# Side-chain substitutions in a minibinder against a clostridial recombinase domain

A protein surface that mixes aliphatic and aromatic side chains with polar and charged ones sets a binder two tasks: covering nonpolar groups closely, and compensating any polar groups it removes from water. The site examined here is such a surface, mostly helical, on a resolvase/invertase-type recombinase catalytic domain-containing protein from Clostridium.

Target sequence: MKILKSLKDKKLGVYLRKESPAENIITGYGRLQWLKYELEEYKGDKKFFIDRSNEDTNLNFLIKAIKSKEIEAVLIWTLDDIDLNLINSLWVTCFMNEIQLISFYEGVIETKDIINTYTGQFSITR

The binder is an 83-residue minibinder with two helices.

Starting sequence: DDDDDEDDEEAEEELRRRHRKMYRELEKILEEREEEYEEELKENPGDEKELEKLKKGIENIEQMMTLLDEYYEEQVEKLEAQQ

Predicted starting complex, target first:
Amino acid sequence: MKILKSLKDKKLGVYLRKESPAENIITGYGRLQWLKYELEEYKGDKKFFIDRSNEDTNLNFLIKAIKSKEIEAVLIWTLDDIDLNLINSLWVTCFMNEIQLISFYEGVIETKDIINTYTGQFSITR
Amino acid sequence: DDDDDEDDEEAEEELRRRHRKMYRELEKILEEREEEYEEELKENPGDEKELEKLKKGIENIEQMMTLLDEYYEEQVEKLEAQQ
Repeated sequence: MKILKSLKDKKLGVYLRKESPAENIITGYGRLQWLKYELEEYKGDKKFFIDRSNEDTNLNFLIKAIKSKEIEAVLIWTLDDIDLNLINSLWVTCFMNEIQLISFYEGVIETKDIINTYTGQFSITR
Repeated sequence: DDDDDEDDEEAEEELRRRHRKMYRELEKILEEREEEYEEELKENPGDEKELEKLKKGIENIEQMMTLLDEYYEEQVEKLEAQQ
């Protein structure tokens, strides 16, 4: 990911939800393995926050780490991993601390992307 | 001691500027979405799926504004507690 170069040596918080068994079979890789590969040459410290299905414990730890300045940039796998109740909290926290929220799937995230993800993009499909 | 006080005041002003910036952005988006909802309700009152989607979007924006205020208050309290 080219955008990771712009982060230079920032303390990176990496959040992901563990993939389904079906996704693992199709891709041949787990999400964690894939992100570790993408981050192989990343110069900054990295901290991984990993949740299973129906858990948000580590997402909340990430949010706290951002507030305490332990994390200076955030990488997620996809916005779809993040419960709608917490997506706003994550974004507000990132914005107010002036840190980038980057998604492997969606790219660099802005306020409009958060709003559109919640409200807009599925209107084409039933 | 005076330098410490000035640093806290500058940090709080920075938080206030960021809070106002996002709040105004969200207010603008909220107003646009409320107008969109009213137009959809007037033109297609039977399109319950689209109306529900628009209403949930408005609620999401309102929730984000609430979280922004709570975050701001929390950070101000944290700065004051560091003194």

All structures and outcomes below are model predictions, and none has been measured. Each mutant is built from, and compared with, the best design so far, called the template. The starting design has no reliably predicted binding mode.

## Ile29Thr

Binder Ile29, in helix 1, has no assignable contacts in the starting design. Following Ile29Thr, the binder is predicted to bind about as tightly as before. The smaller, more polar side chain leaves the binding mode unresolved, so the mutant says little about this position. Ile29 is retained.

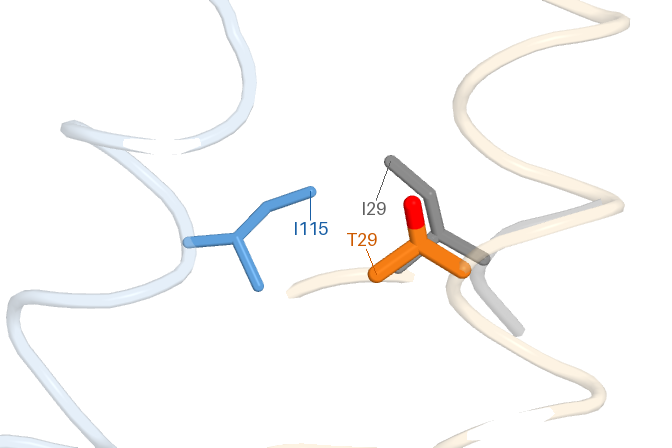
Ile29Thr near target Ile115, with the old side chain in gray, the new one in orange and target residues in blue. Dashes in these pictures mark polar contacts in a single prediction; the text follows the consensus of the predictions, so the two can differ.

## Leu67Ile

Binder Leu67, in helix 2, likewise has no established partners. Compared with the template, Leu67Ile is predicted to bind better. A defined complex emerges, with Ile67 resting against target Asn88 and Val92. Branching closer to the backbone may fit this patch of target helix better without changing hydrophobicity much. The mutant becomes the template.

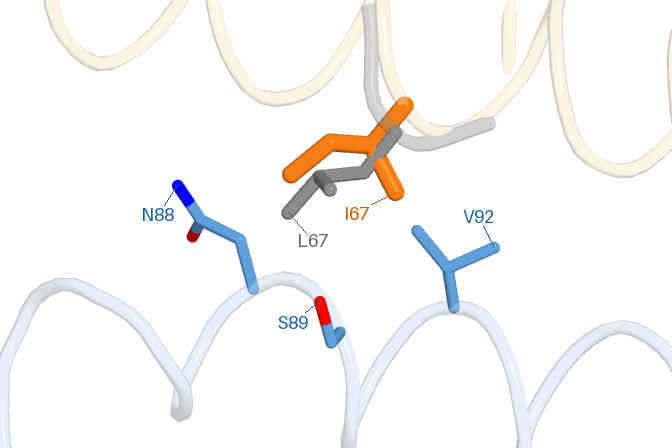
Leu67Ile with target Asn88, Ser89 and Val92.

## His19Asn+Met22Trp+Tyr71Gly

In helix 1, binder His19 grazes target Met96, and Met22 lies against target Trp91, Val92 and Phe95. In helix 2, Tyr71 contacts target Lys67, Val92 and Met96 and hydrogen-bonds to Asn97. Together, the substitutions seem to hurt predicted binding severely. No dependable complex remains. Crowding by tryptophan and loss of the tyrosine ring are both plausible causes, but cannot be separated here. The template stands.

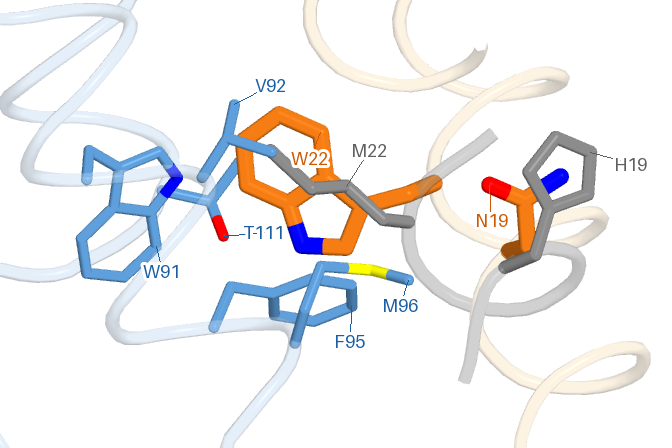
Met22Trp and His19Asn with target Trp91, Val92, Phe95, Met96 and Thr111.

## Glu25Gly

Binder Glu25, in helix 1, hydrogen-bonds to target Thr111. The Glu25Gly mutant shows reduced binding in the model. Glycine makes no lasting contact, and binder Lys56 also loses its packing against target Phe122. The missing hydrogen bond probably contributes, as may glycine's low helix propensity. Glu25 is kept.

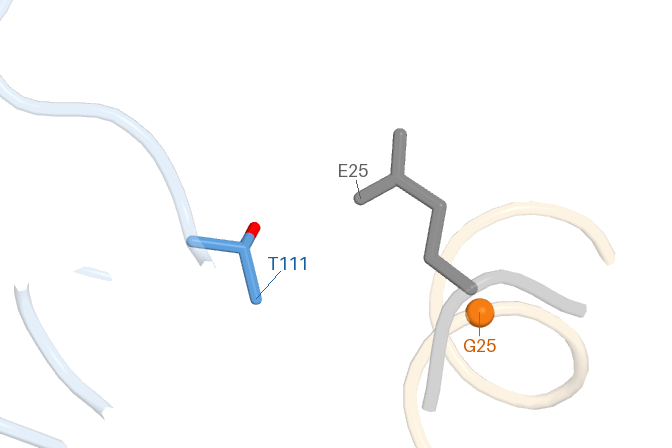
Glu25Gly with target Thr111.

## Ile61Lys

Binder Ile61, in helix 2, sits against target Ile115. Predicted engagement of the target wanes with Ile61Lys. The binding mode becomes uncertain, perhaps because a charged amine is costly to bury where two aliphatic side chains met. The substitution is discarded.

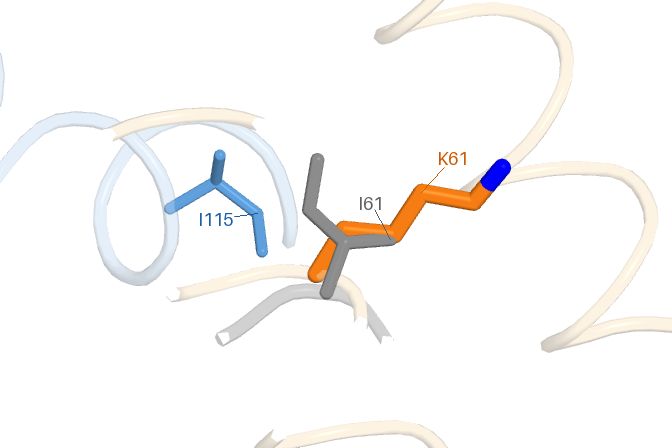
Ile61Lys with target Ile115.

## Leu68Phe

Binder Leu68, in helix 2, contacts target Val92 and Met96. With Leu68Phe present, the binder's hold is expected to loosen greatly. The model no longer places the binder reliably. Since both residues are hydrophobic, shape is the likelier cause: a flat, rigid ring may not fit the space leucine fills. Leu68 stays.

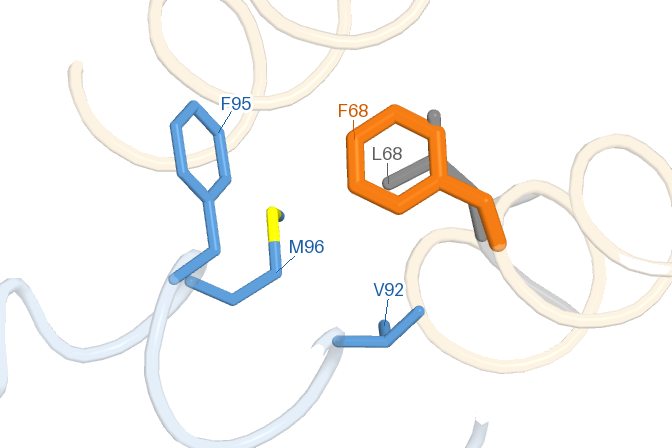
Leu68Phe with target Val92, Phe95 and Met96.

## His19Met+Lys21Trp+Arg33Ser

All three positions are in binder helix 1. His19 lightly touches target Met96, Lys21 lies on target Phe95, and Arg33 hydrogen-bonds to target Asn116. Following these substitutions, the binder is predicted to bind much less tightly. No well-defined complex forms. Tryptophan may be too bulky beside Phe95, and serine is probably too short to reach Asn116, but no substitution is isolated. The template is unchanged.

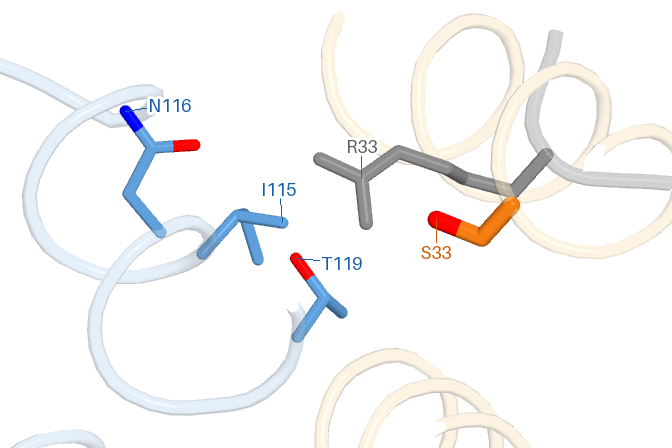
Arg33Ser with target Ile115, Asn116 and Thr119.

## His19Tyr+Lys21Ile+Ile67Leu

Binder His19 again starts at the edge of target Met96 and Lys21 on target Phe95, while Ile67 contacts target Asn88 and Val92. Against the template, this mutant is predicted to be roughly equivalent. Tyr19 and Ile21 keep their predecessors' contacts, and Leu67 keeps Asn88 but loses Val92. Isoleucine at 67 is therefore not essential for a defined complex in this background, although gains and losses may be cancelling. None of the three is carried forward.

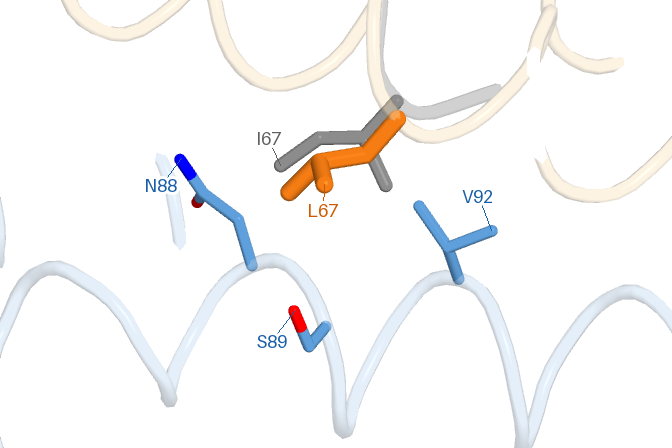
Ile67Leu with target Asn88, Ser89 and Val92.

## Glu25Met

This substitution replaces binder Glu25, the hydrogen-bond partner of target Thr111, with a nonpolar side chain of similar length. Glu25Met seems to hurt predicted binding. The complex becomes poorly defined. Methionine favors helices, so the weakening seen with both glycine and methionine points to the lost carboxylate more than to helix stability alone. Glu25 remains.

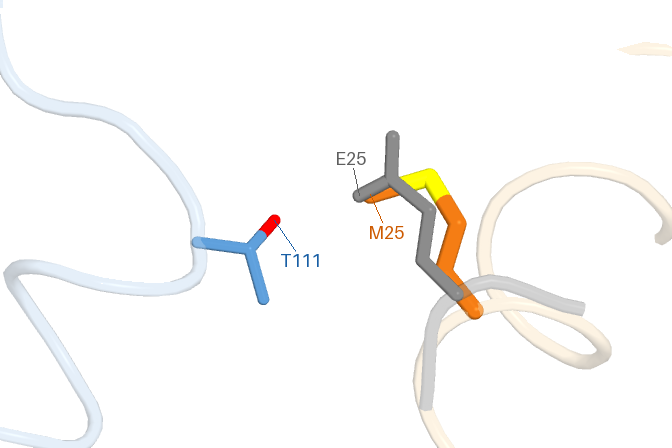
Glu25Met with target Thr111.

## Gly57Lys

Binder Gly57, in helix 2, has no persistent target contact. The Gly57Lys mutant shows greatly improved binding in the model. Lys57 hydrogen-bonds to target Asn116 and lies against Thr119. Elsewhere, binder Gln63 gains a hydrogen bond to target Asn88, while the Arg33 bond to target Asn116 and the Lys56 contact with target Phe122 disappear. Lysine probably both bridges a gap and steadies the helix, with the interface adjusting around it. This mutant becomes the template.

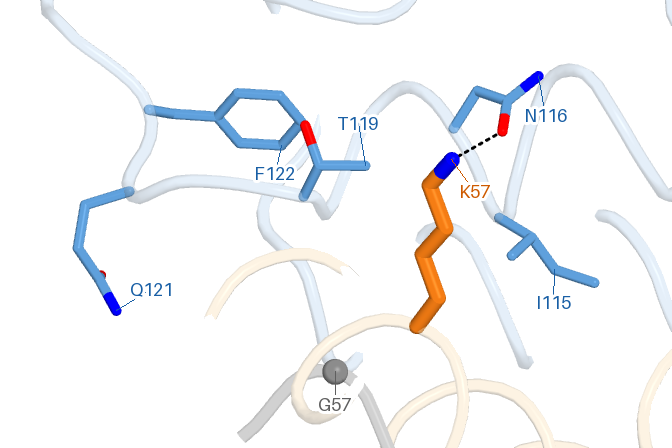
Gly57Lys with target Ile115, Asn116, Thr119, Gln121 and Phe122.

## Met64Gln

Binder Met64, in helix 2, contacts target Asn88, Trp91 and Ile114. Predicted engagement falls sharply with Met64Gln. Gln64 touches and hydrogen-bonds to Asn88 but no longer contacts Trp91 or Ile114, and binder Gln63 gains a hydrogen bond to target Asn85. The new polar contacts apparently cannot repay the lost hydrophobic packing. Met64 is retained.

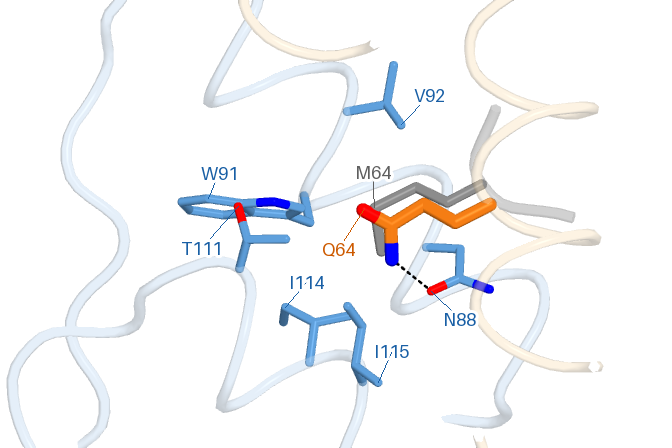
Met64Gln with target Asn88, Trp91, Val92, Thr111, Ile114 and Ile115.

## Lys56Arg

Binder Lys56, in helix 2, only brushes target Tyr118. With Lys56Arg in place, the binder's hold is expected to stay about the same. Arg56 makes an equally marginal contact with target Thr119, consistent with a peripheral position that accepts either long, positive side chain. The template keeps Lys56.

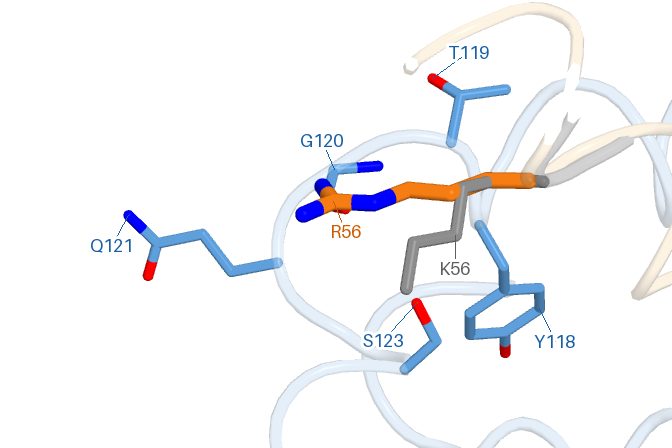
Lys56Arg with target Tyr118, Thr119, Gly120, Gln121 and Ser123.

## Glu74Arg

Binder Glu74, in helix 2, forms a salt bridge with target Lys67. Following Glu74Arg, the binder is predicted to bind far less tightly. Arg74 finds no stable partner on the target. Charge reversal removes the attraction and probably adds repulsion from the lysine. The substitution is rejected.

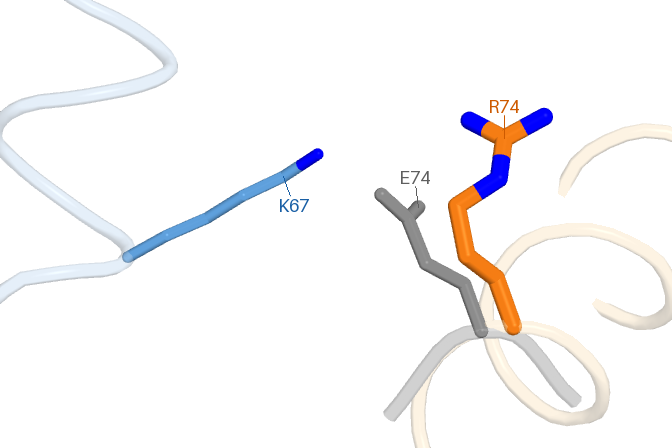
Glu74Arg with target Lys67.

## Met22Tyr

In the current template, binder Met22 rests on target Val92 and Phe95. Relative to that template, Met22Tyr is predicted to be much worse. The binder loses its defined placement. The earlier mutant containing Met22Trp behaved similarly, and this single substitution suggests that the space suits a slender, flexible chain better than a large ring. Met22 stays.

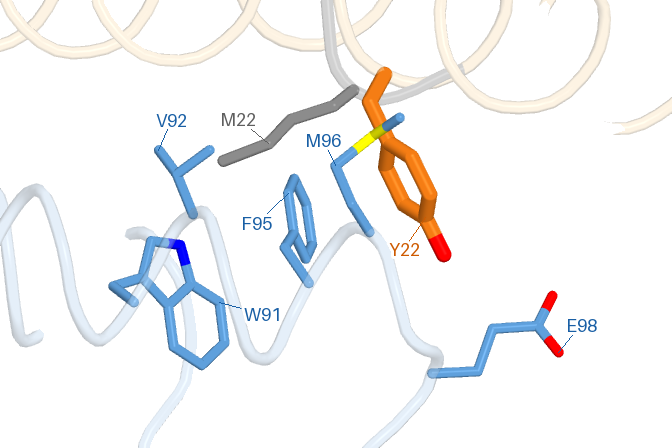
Met22Tyr with target Trp91, Val92, Phe95, Met96 and Glu98.

## Asn60Ile+Ile61Thr+Met64Gln

In binder helix 2, Asn60 touches target Leu84 and hydrogen-bonds to Asn88. Ile61 contacts target Ile115, and Met64 contacts target Asn88, Trp91 and Ile114. The combination seems to hurt predicted binding badly. No reliable binding mode is found. Met64Gln alone was strongly unfavorable and could account for this, so the effects of the other two cannot be read. The template is kept.

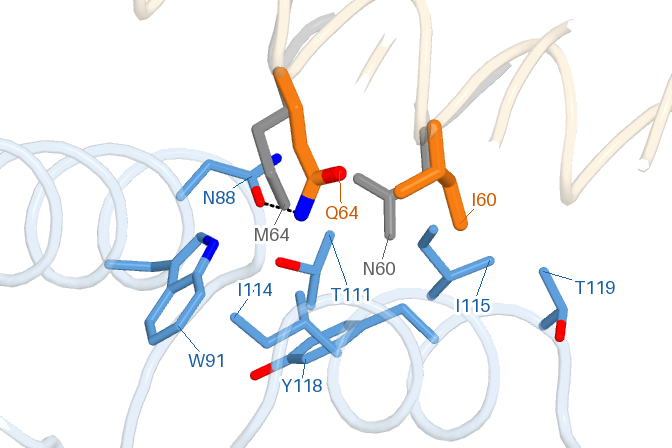
Met64Gln and Asn60Ile with target Asn88, Trp91, Thr111, Ile114, Ile115, Tyr118 and Thr119.

## Lys21Leu+Asn60Ile+Gln82Leu

Binder Lys21 lies on target Phe95, Asn60 touches target Leu84 and hydrogen-bonds to Asn88, and Gln82, at the end of helix 2, has no regular target contact. This mutant shows improved binding in the model.

Leu21 stays on Phe95 and Leu82 remains outside the interface. Ile60 gives up the hydrogen bond but contacts target Leu84, Ile115 and Tyr118. Binder Arg18 shifts its hydrogen bond from the backbone of target Met96 to that of Phe95 and also packs against Phe95, while binder Met22 regains target Trp91. Broader hydrophobic coverage is a plausible explanation, though no single substitution can be credited. All three enter the template.

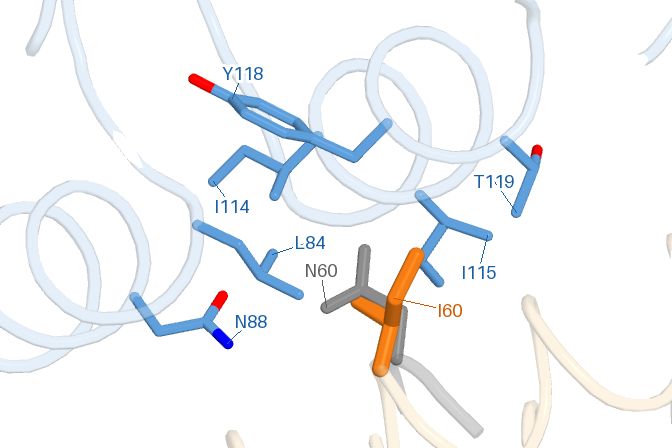
Asn60Ile with target Leu84, Asn88, Ile114, Ile115, Tyr118 and Thr119.

## Lys53Arg+Lys57Glu+Leu68Phe

In binder helix 2, Lys53 contacts target Thr119, Lys57 now lies against target Ile115 and Thr119, and Leu68 contacts target Val92 and Met96. Predicted engagement by this mutant drops steeply.

Arg53 only grazes Thr119, Glu57 keeps Thr119 but loses Ile115, and Phe68 retains leucine's partners. Binder Leu15 gains contact with target Met96, but binder Met22, Ile60 and Met64 lose target Val92, Ile115 and Asn88, respectively. The ring may wedge the surfaces apart, in keeping with the earlier result for Leu68Phe alone, although the other substitutions may contribute. None is adopted.

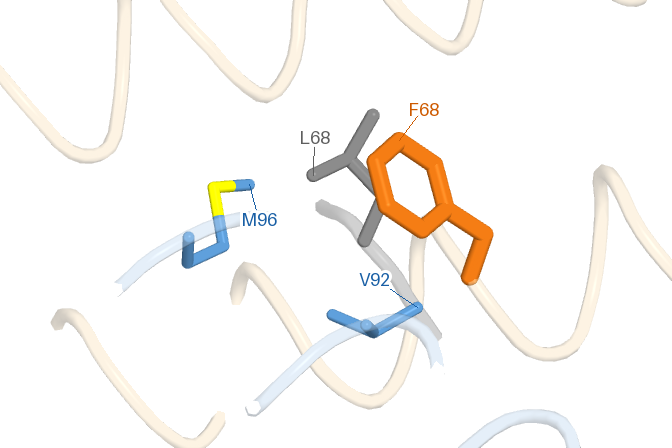
Leu68Phe with target Val92 and Met96.

## Arg18Val+Lys56Leu+Met64Tyr

Binder Arg18, in helix 1, contacts target Phe95, Met96 and Glu98, hydrogen-bonding to the Phe95 backbone and forming a salt bridge with Glu98. Lys56 rests on target Thr119, and Met64 contacts target Asn88, Trp91, Thr111 and Ile114. With these substitutions present, the binder's hold is expected to loosen greatly. The model gives no dependable complex. Valine cannot reproduce arginine's polar interactions and tyrosine may overfill the methionine site, but their shares are unknown. The template stands.

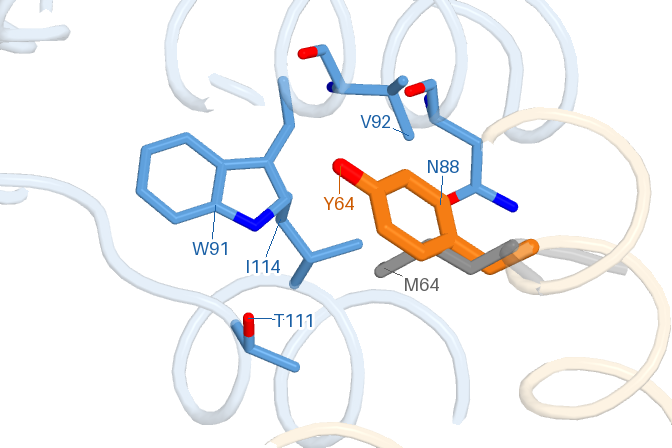
Met64Tyr, with the mutant laid onto the template's pose, beside target Asn88, Trp91, Val92, Thr111 and Ile114.

## Lys21Leu+Gly57Lys+Asn60Ile+Leu67Ile+Gln82Leu

The best design overall carries these five substitutions. It is predicted to bind far better than the starting design, with a confidently modelled interface.

Final sequence: DDDDDEDDEEAEEELRRRHRLMYRELEKILEEREEEYEEELKENPGDEKELEKLKKKIEIIEQMMTILDEYYEEQVEKLEALQ

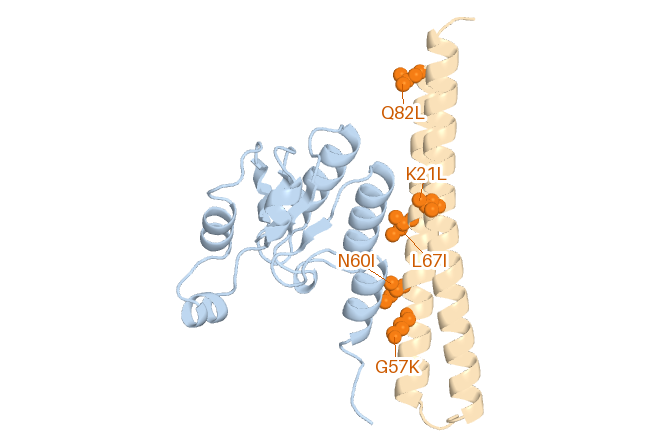
The final complex, with the target in pale blue, the binder in pale orange and side chains that differ from the start as orange spheres.

The predictions favor aliphatic side chains across the center of this site. Binder Leu21, Met22, Ile67 and Leu68 cover the target surface around Trp91, Val92, Phe95 and Met96. Binder Ile60, Ile61 and Met64 cover target Leu84, Trp91, Ile114, Ile115 and Tyr118, and Ile29 meets target Thr111. Binder Tyr71 adds an aromatic contact with target Val92 and Met96 and a hydrogen bond to Asn97.

Around this center, the predictions favor long polar or charged residues: lysine at binder position 57 against target Ile115 and Thr119, Glu74 opposite target Lys67, Arg18 opposite target Glu98, and Gln63 at target Asn88. The case for Arg18, Gln63 and Tyr71 rests largely on modelled contacts, as none was substituted alone. Glu25 is preferred to glycine or methionine, although its hydrogen bond is not among the final contacts. Binder Glu14 lies near the like-charged target Glu98, a possible liability that remains untested.

The predictions disfavor large aromatic rings at binder positions 22 and 68, lysine at 61, glutamine at 64, glycine at 25 or 57, and a positive charge facing target Lys67.